Designing a minibinder against ribosomal protein bS6

The target is bS6, a protein of the small ribosomal subunit, from Actinomycetota. The site spans a face of its beta sheet and neighboring loops, mixing hydrophobic and charged side chains.

Target sequence: MSRHYELVLMIDPEAADEARESLAGEVKSAIEQSGTLDHADNWGVRKMAYEIKRRNEADYRYFRFQGENELLTKLDHSLKIADGALRFRIFRVEADTPTGAPPVSERPSQVGDGRPERSDRGSRRRDD

The starting binder is a helical protein of 70 residues: SEARRRAQRILDESKDMINAGGLSEREFERIERVLERLAERREALSGEQMEMALLMLWNVRRNLEGIRAR

In silico complex, binder last:
Amino acid sequence: MSRHYELVLMIDPEAADEARESLAGEVKSAIEQSGTLDHADNWGVRKMAYEIKRRNEADYRYFRFQGENELLTKLDHSLKIADGALRFRIFRVEADTPTGAPPVSERPSQVGDGRPERSDRGSRRRDD
Amino acid sequence: SEARRRAQRILDESKDMINAGGLSEREFERIERVLERLAERREALSGEQMEMALLMLWNVRRNLEGIRAR
Repeated sequence: MSRHYELVLMIDPEAADEARESLAGEVKSAIEQSGTLDHADNWGVRKMAYEIKRRNEADYRYFRFQGENELLTKLDHSLKIADGALRFRIFRVEADTPTGAPPVSERPSQVGDGRPERSDRGSRRRDD
Repeated sequence: SEARRRAQRILDESKDMINAGGLSEREFERIERVLERLAERREALSGEQMEMALLMLWNVRRNLEGIRAR
């Protein structure tokens, strides 16, 4: 019987827009091919809750899905080798676990009020 | 470091419990307390470990919200 999962995907915000969308699309397609996609959400570029090697932002994508271990293995393999995938986390959930709002940013303010204050997403660097 | 190895064991155990499923409210509350304590020690964790702790806390808190709403 399929189990319920959520996947948080953190994409390199310095990657081109089309590359980021392609990666999210590959995840969506893999889920649809072997499981059931319940919900997908584009959380956008956000500060991570903790700075990692001076990189403090990622392009966050959220997926809620159902599947079996084969799908998890496929996703894990694909995302480990995907260009632009900084990190990903998969956790089991229950069918009725609320989605809720995205995790609270450590940023206290409302500054990212929809304006692209960053200069074309090219202001990040990877120091891992 | 010893602190980072200890943190990793806690994170791994918490993840294993979450992924096994079927946790009670009390079990989620225990995991929540453990992860909160871990996250308070920012200097003892790598950035990746802190991120994992915060994402697991988000998962746990949503599960608690769901159980309490039943």

Every structure and outcome here is computed, and none is measured. Each design mutates the running best, initially the starting binder, and is compared with it.

Q: Binder Gly21 grazes target Arg92 and Glu94, while binder Glu48 forms salt bridges with target Arg87 and Arg89. What is the predicted binding consequence of Gly21 to Ala with Glu48 to Leu?

A: A large decline. No reliable bound arrangement emerges, so neither new contacts nor individual blame can be assigned.

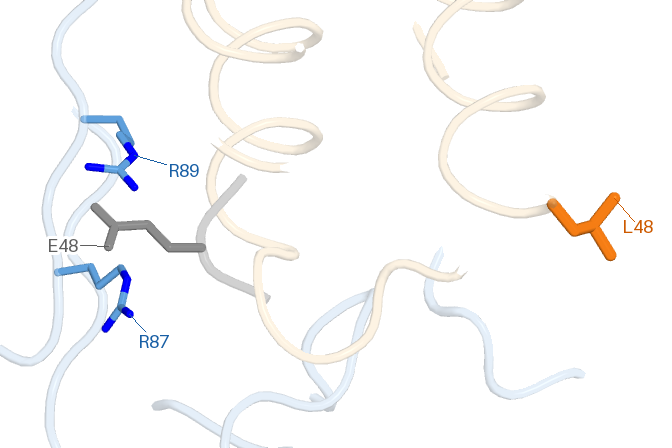
Glu48 to Leu, overlaid on the earlier pose near target Arg87 and Arg89, with the old side chain gray, the new one orange and target residues blue. In every panel, a dashed line is a polar contact in that particular model; the discussion ignores those that don't recur across predictions.

Q: Binder Ala20 hydrogen-bonds through its backbone to target Arg92. Binder Arg62 pairs with target Glu6 and bonds to the Pro98 backbone. Up, down or flat: predicted binding after Ala20 to Ser with Arg62 to Tyr?

A: Far down, again without a trustworthy pose. Losing the positive charge facing target Glu6 may contribute.

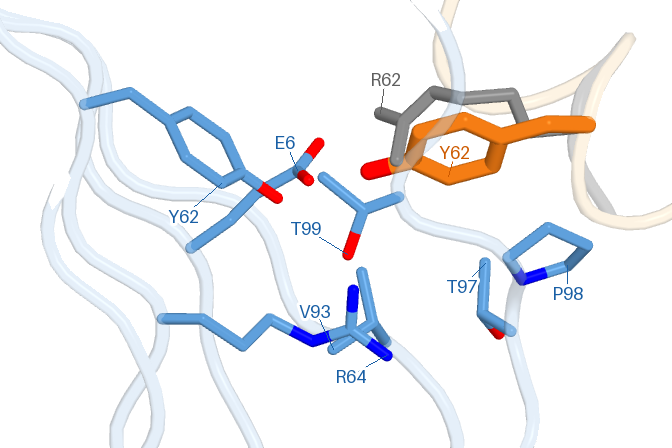
Arg62 to Tyr, overlaid on the earlier pose near target Glu6 and Pro98.

Q: Binder Lys15, in the first helix, rests against target Phe91. What is the expected binding outcome of Lys15 to Pro?

A: Probably much diminished binding. Proline makes no lasting target contact and, lacking a backbone amide hydrogen, likely distorts the helix.

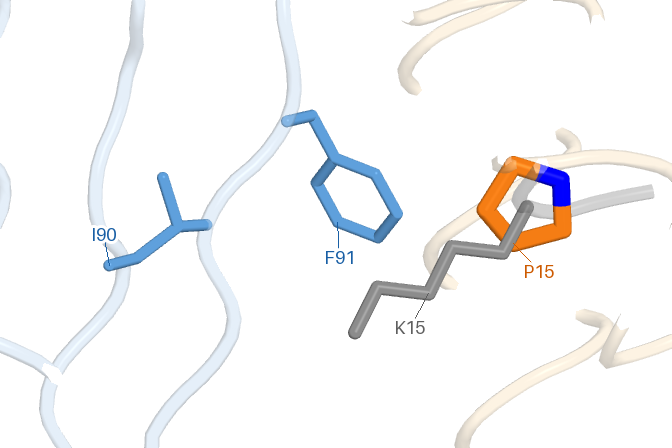
Lys15 to Pro beside target Ile90 and Phe91.

Q: Binder Lys15 still lies against target Phe91. What is the predicted binding consequence of Lys15 to Tyr?

A: Improvement, and this becomes the running best. Tyrosine retains the Phe91 contact and adds a hydrogen bond to the target's Ile90 backbone. A ring with a polar tip seems well suited to this strand.

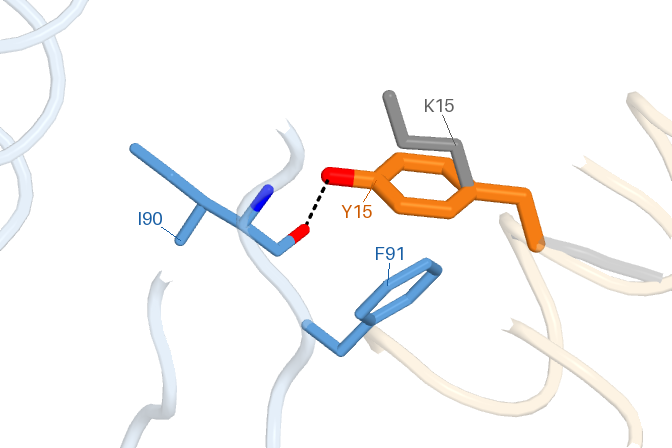
Lys15 to Tyr beside target Ile90 and Phe91.

Q: Binder Leu55, in the third helix, sits against target Arg89 and Phe91. Up, down or flat: predicted binding after Leu55 to Tyr?

A: Down. Tyrosine touches target Val8, Met10, Phe91 and Pro103 but leaves Arg89, which also loses its salt bridge to binder Glu48. The ring may be too bulky here despite its wider reach.

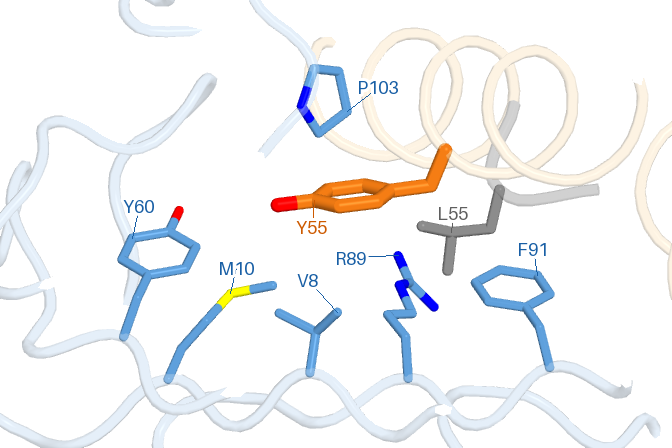
Leu55 to Tyr among target Val8, Met10, Phe91 and Pro103.

Q: Binder Trp58 nestles against target Trp43, Tyr62, Pro102 and Pro103 and hydrogen-bonds to the Ala101 backbone. What is the expected binding outcome of Trp58 to Val?

A: Probably much diminished binding. Valine holds no steady contact. It is presumably too small to fill this aromatic and proline-lined patch, and its side chain cannot hydrogen-bond.

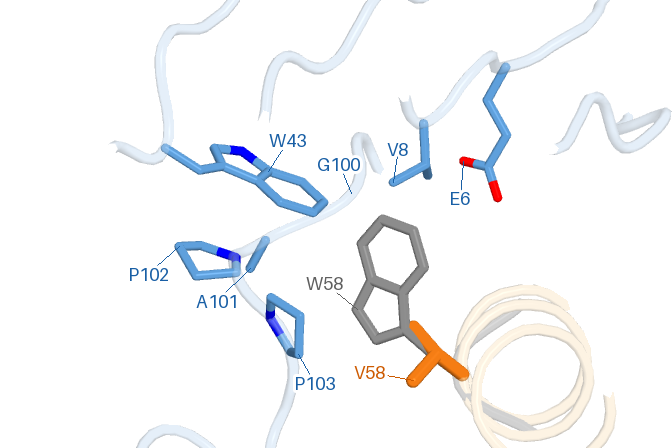
Trp58 to Val near target Trp43, Ala101, Pro102 and Pro103.

Q: Binder Glu51 contacts target Tyr50 and Arg89, binder Asn59 hydrogen-bonds to target Glu6 and the Arg92 backbone, and binder Arg70 pairs with target Asp96. What is the predicted binding consequence of Glu51 to Ala, Asn59 to Glu and Arg70 to Lys together?

A: A large decline, with a shifted pose. Lys70 preserves its salt bridge, but Ala51 cannot, and Glu59 trades its hydrogen bonds for a negative charge beside target Glu6. Repulsion and lost bonds could both contribute.

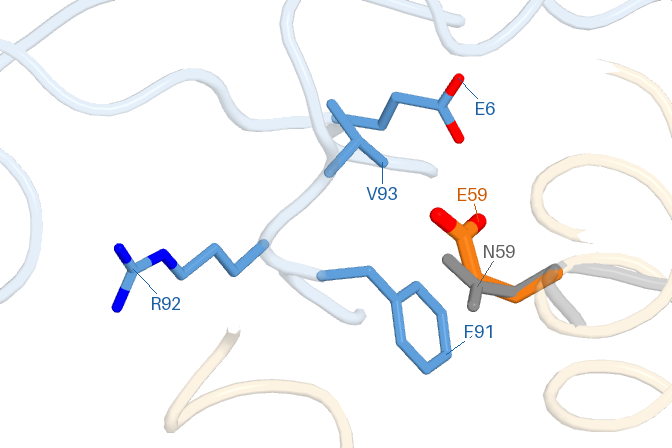
Asn59 to Glu near target Glu6 and Arg92, with the old binder overlaid on the new pose.

Q: Binder Arg62 engages target Glu6 and Pro98, and binder Arg70 pairs with target Asp96. Up, down or flat: predicted binding after Arg62 to Ser with Arg70 to Lys?

A: Far down. Lys70 again keeps its salt bridge, whereas Ser62 only brushes target Thr97 and Pro98. Losing arginine's reach and charge at 62 is the likelier cause, though it is not isolated.

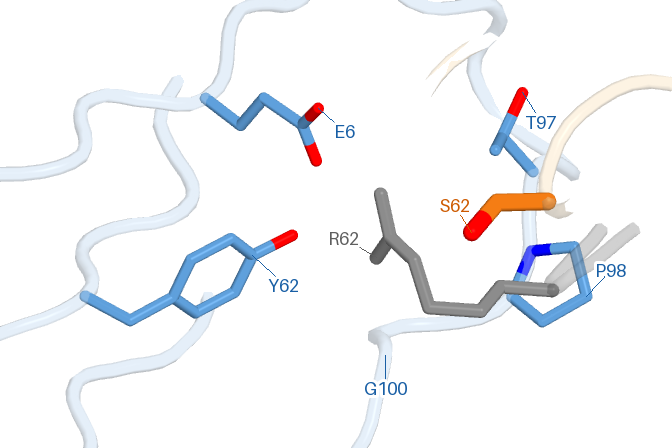
Arg62 to Ser near target Glu6, Thr97 and Pro98.

Q: Binder Glu51 touches target Tyr50 and pairs with Arg89, while binder Leu55 contacts target Arg89 and Phe91. What is the expected binding outcome of Glu51 to Lys with Leu55 to Val?

A: Probably much diminished binding. The pose moves, Lys51 retains only target Tyr50, and Val55 only Phe91. Reversed charge and a shorter side chain may both loosen the hold on target Arg89.

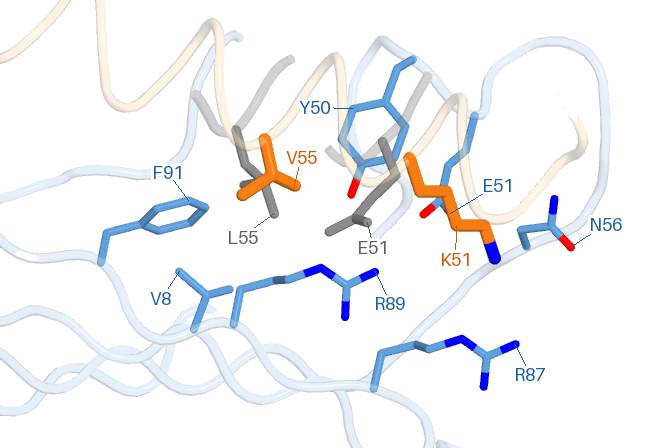
Glu51 to Lys and Leu55 to Val near target Tyr50, Arg89 and Phe91.

Q: Binder Glu48 forms salt bridges with target Arg87 and Arg89. What is the predicted binding consequence of Glu48 to Gln?

A: Essentially none, and the running best stays. Glutamine still leans on target Arg87 without the salt bridges, suggesting that a similarly shaped polar residue suffices.

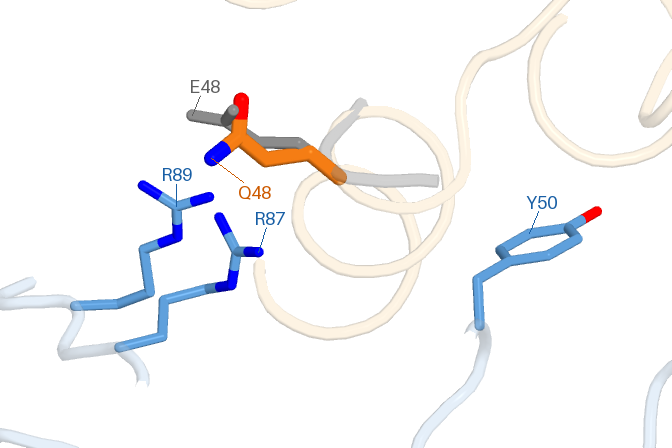
Glu48 to Gln near target Arg87 and Arg89.

Q: Binder Met52 lies across target Arg89 and Phe91, and binder Arg62 engages target Glu6 and Pro98. Up, down or flat: predicted binding after Met52 to Glu with Arg62 to Lys?

A: Down. Glu52 leaves target Phe91 and pairs with Arg87 and Arg89. Lys62 keeps the Glu6 salt bridge but bonds to target Tyr62 and the Thr99 backbone instead of Pro98. Charge alone may not replace arginine, although either mutation could be responsible.

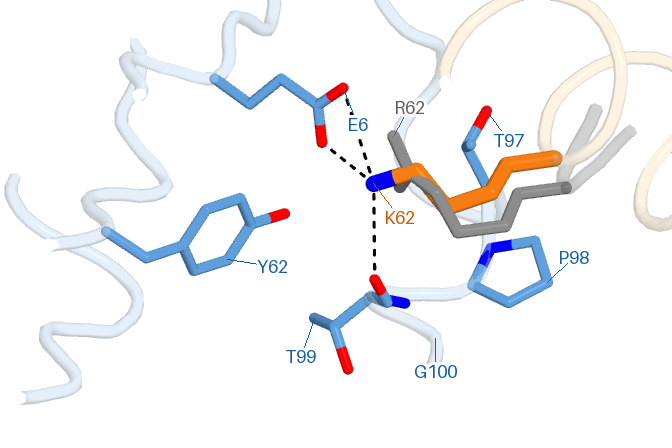
Arg62 to Lys near target Glu6, Tyr62, Pro98 and Thr99.

Q: Binder Glu65, late in the third helix, touches target Pro98. What is the expected binding outcome of Glu65 to Trp?

A: Probably diminished binding. Tryptophan touches the same proline and nothing else changes, so the contacts leave this result unexplained.

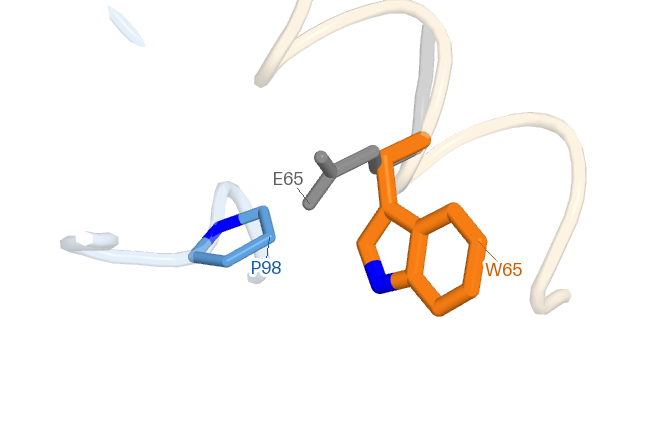
Glu65 to Trp beside target Pro98, with the old binder overlaid on the new pose.

Q: Binder Gly21 skims target Arg92 and Glu94, and binder Glu51 contacts target Tyr50 and Arg89. What is the predicted binding consequence of Gly21 to Tyr with Glu51 to Gln?

A: A large decline. Tyr21 meets target Arg92, while Gln51 settles on target Met10 without a salt bridge. The lost charge could matter, as could replacing a flexible loop glycine.

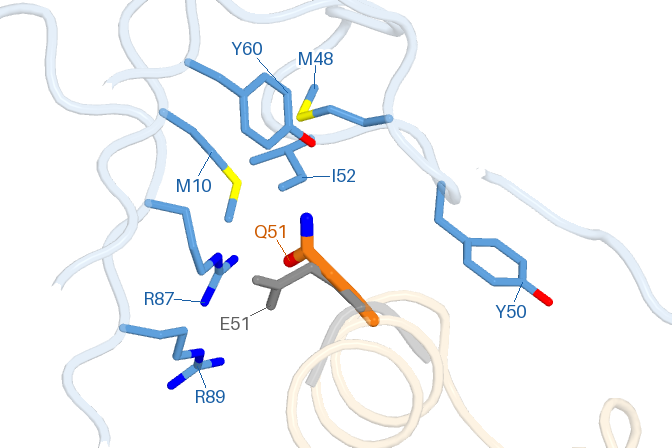
Glu51 to Gln near target Met10, Tyr50 and Arg89.

Q: Binder Ala20 bonds through its backbone to target Arg92, and binder Met52 contacts target Arg89 and Phe91. Up, down or flat: predicted binding after Ala20 to Gln with Met52 to Asp?

A: Roughly flat, so neither is kept. Gln20 retains the backbone bond. Asp52 pairs with target Arg87 and Arg89, perhaps offsetting its lost Phe91 contact and binder Glu48's lost bridge to Arg89.

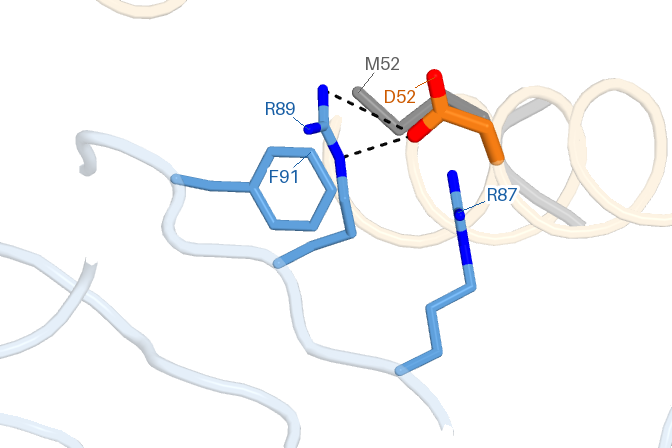
Met52 to Asp near target Arg87, Arg89 and Phe91.

Q: Binder Ala39, in the second helix, has no steady target contact, and binder Asn63 hydrogen-bonds to target Thr97. What is the expected binding outcome of Ala39 to Ile with Asn63 to Gln?

A: Probably improved binding, and both join the running best. Ile39 stays off the interface, while Gln63 switches to the target's Arg92 backbone. The longer amide may reach a better partner, though an indirect effect of Ile39 remains possible.

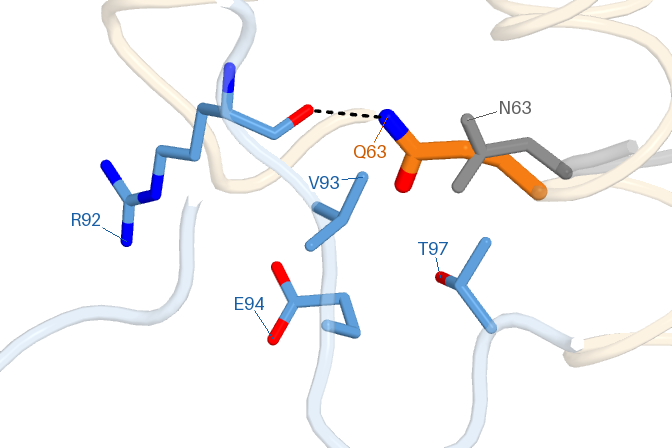
Asn63 to Gln near target Arg92 and Thr97.

Q: Binder Gly21 grazes target Arg92, binder Glu51 now rests on target Met10 and Tyr50, and binder Gly66 skims target Asp96 and Pro98. What is the predicted binding consequence of Gly21 to Tyr, Glu51 to Ile and Gly66 to Ala together?

A: A large decline. On the target, Tyr21 touches Arg3, Ala66 touches Asp96, and Ile51 contacts Met10, Met48, Tyr50 and Ile52. Binder Glu48 loses target Tyr50 and Arg89, and binder Met52 loses Phe91. The added packing may come at its neighbors' expense.

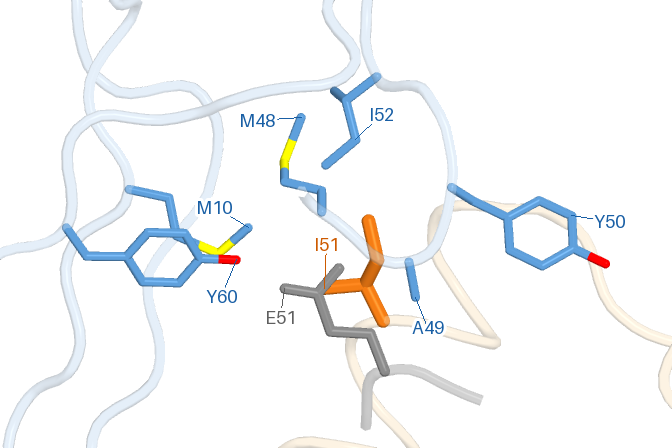
Glu51 to Ile among target Met10, Met48, Tyr50 and Ile52.

Q: Binder Asn19 hydrogen-bonds to the target's Arg92 backbone, binder Glu40 has no steady contact, and binder Met50 brushes target Ala49. Up, down or flat: predicted binding after Asn19 to Met, Glu40 to Ala and Met50 to Phe?

A: Up, and all three are kept. Met19 lies against target Tyr5, Phe91 and Arg92, bonding to Arg92 through its own backbone. Phe50 settles on target Ala49, Ala40 stays clear, and binder Glu51 gains a salt bridge to target Arg87. Better hydrophobic packing is plausible, but the credit cannot be divided.

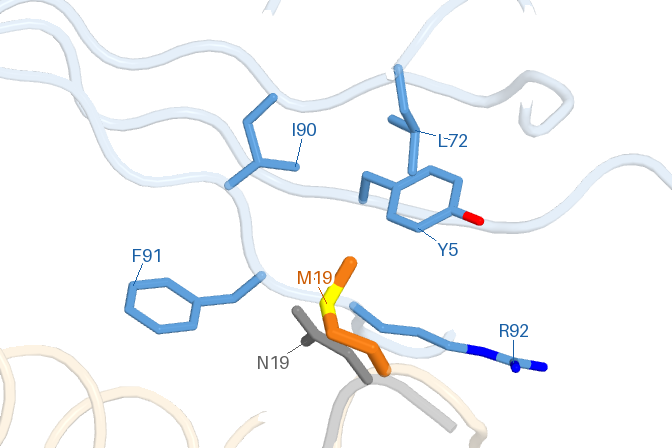
Asn19 to Met near target Tyr5, Phe91 and Arg92.

This design is the overall best, predicted to bind far better than the start. It carries Lys15 to Tyr, Asn19 to Met, Ala39 to Ile, Glu40 to Ala, Met50 to Phe and Asn63 to Gln.

Final sequence: SEARRRAQRILDESYDMIMAGGLSEREFERIERVLERLIARREALSGEQFEMALLMLWNVRRQLEGIRAR

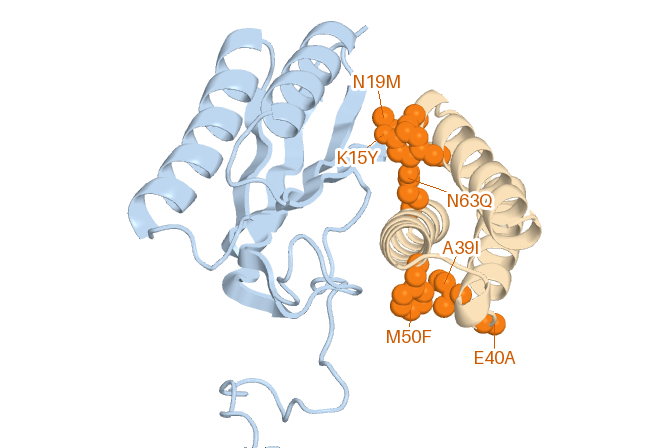
The final complex, with the target pale blue, the binder pale orange and mutated side chains as orange spheres.

The predictions favor a binder that covers target Phe91 and hydrogen-bonds to the backbone around it. The clearest evidence supports tyrosine at binder position 15, leucine over tyrosine at 55, and tryptophan at 58 against target Trp43, Tyr62 and Pro103. Combined mutations suggest hydrophobic side chains at binder 19 and 50 and amides at 59 and 63.

They also favor, less certainly, binder Arg62 facing target Glu6, binder Glu51 near target Arg87 and Arg89, and glycine at binder 21. Every replacement at these positions fares worse, but always alongside other mutations. Binder 48 tolerates glutamine, and 52 appears to tolerate aspartate.

The predictions argue against proline at binder 15, a small residue at 58, tryptophan at 65 and, tentatively, a negative charge beside target Glu6. Extra contacts alone do not ensure better predicted binding.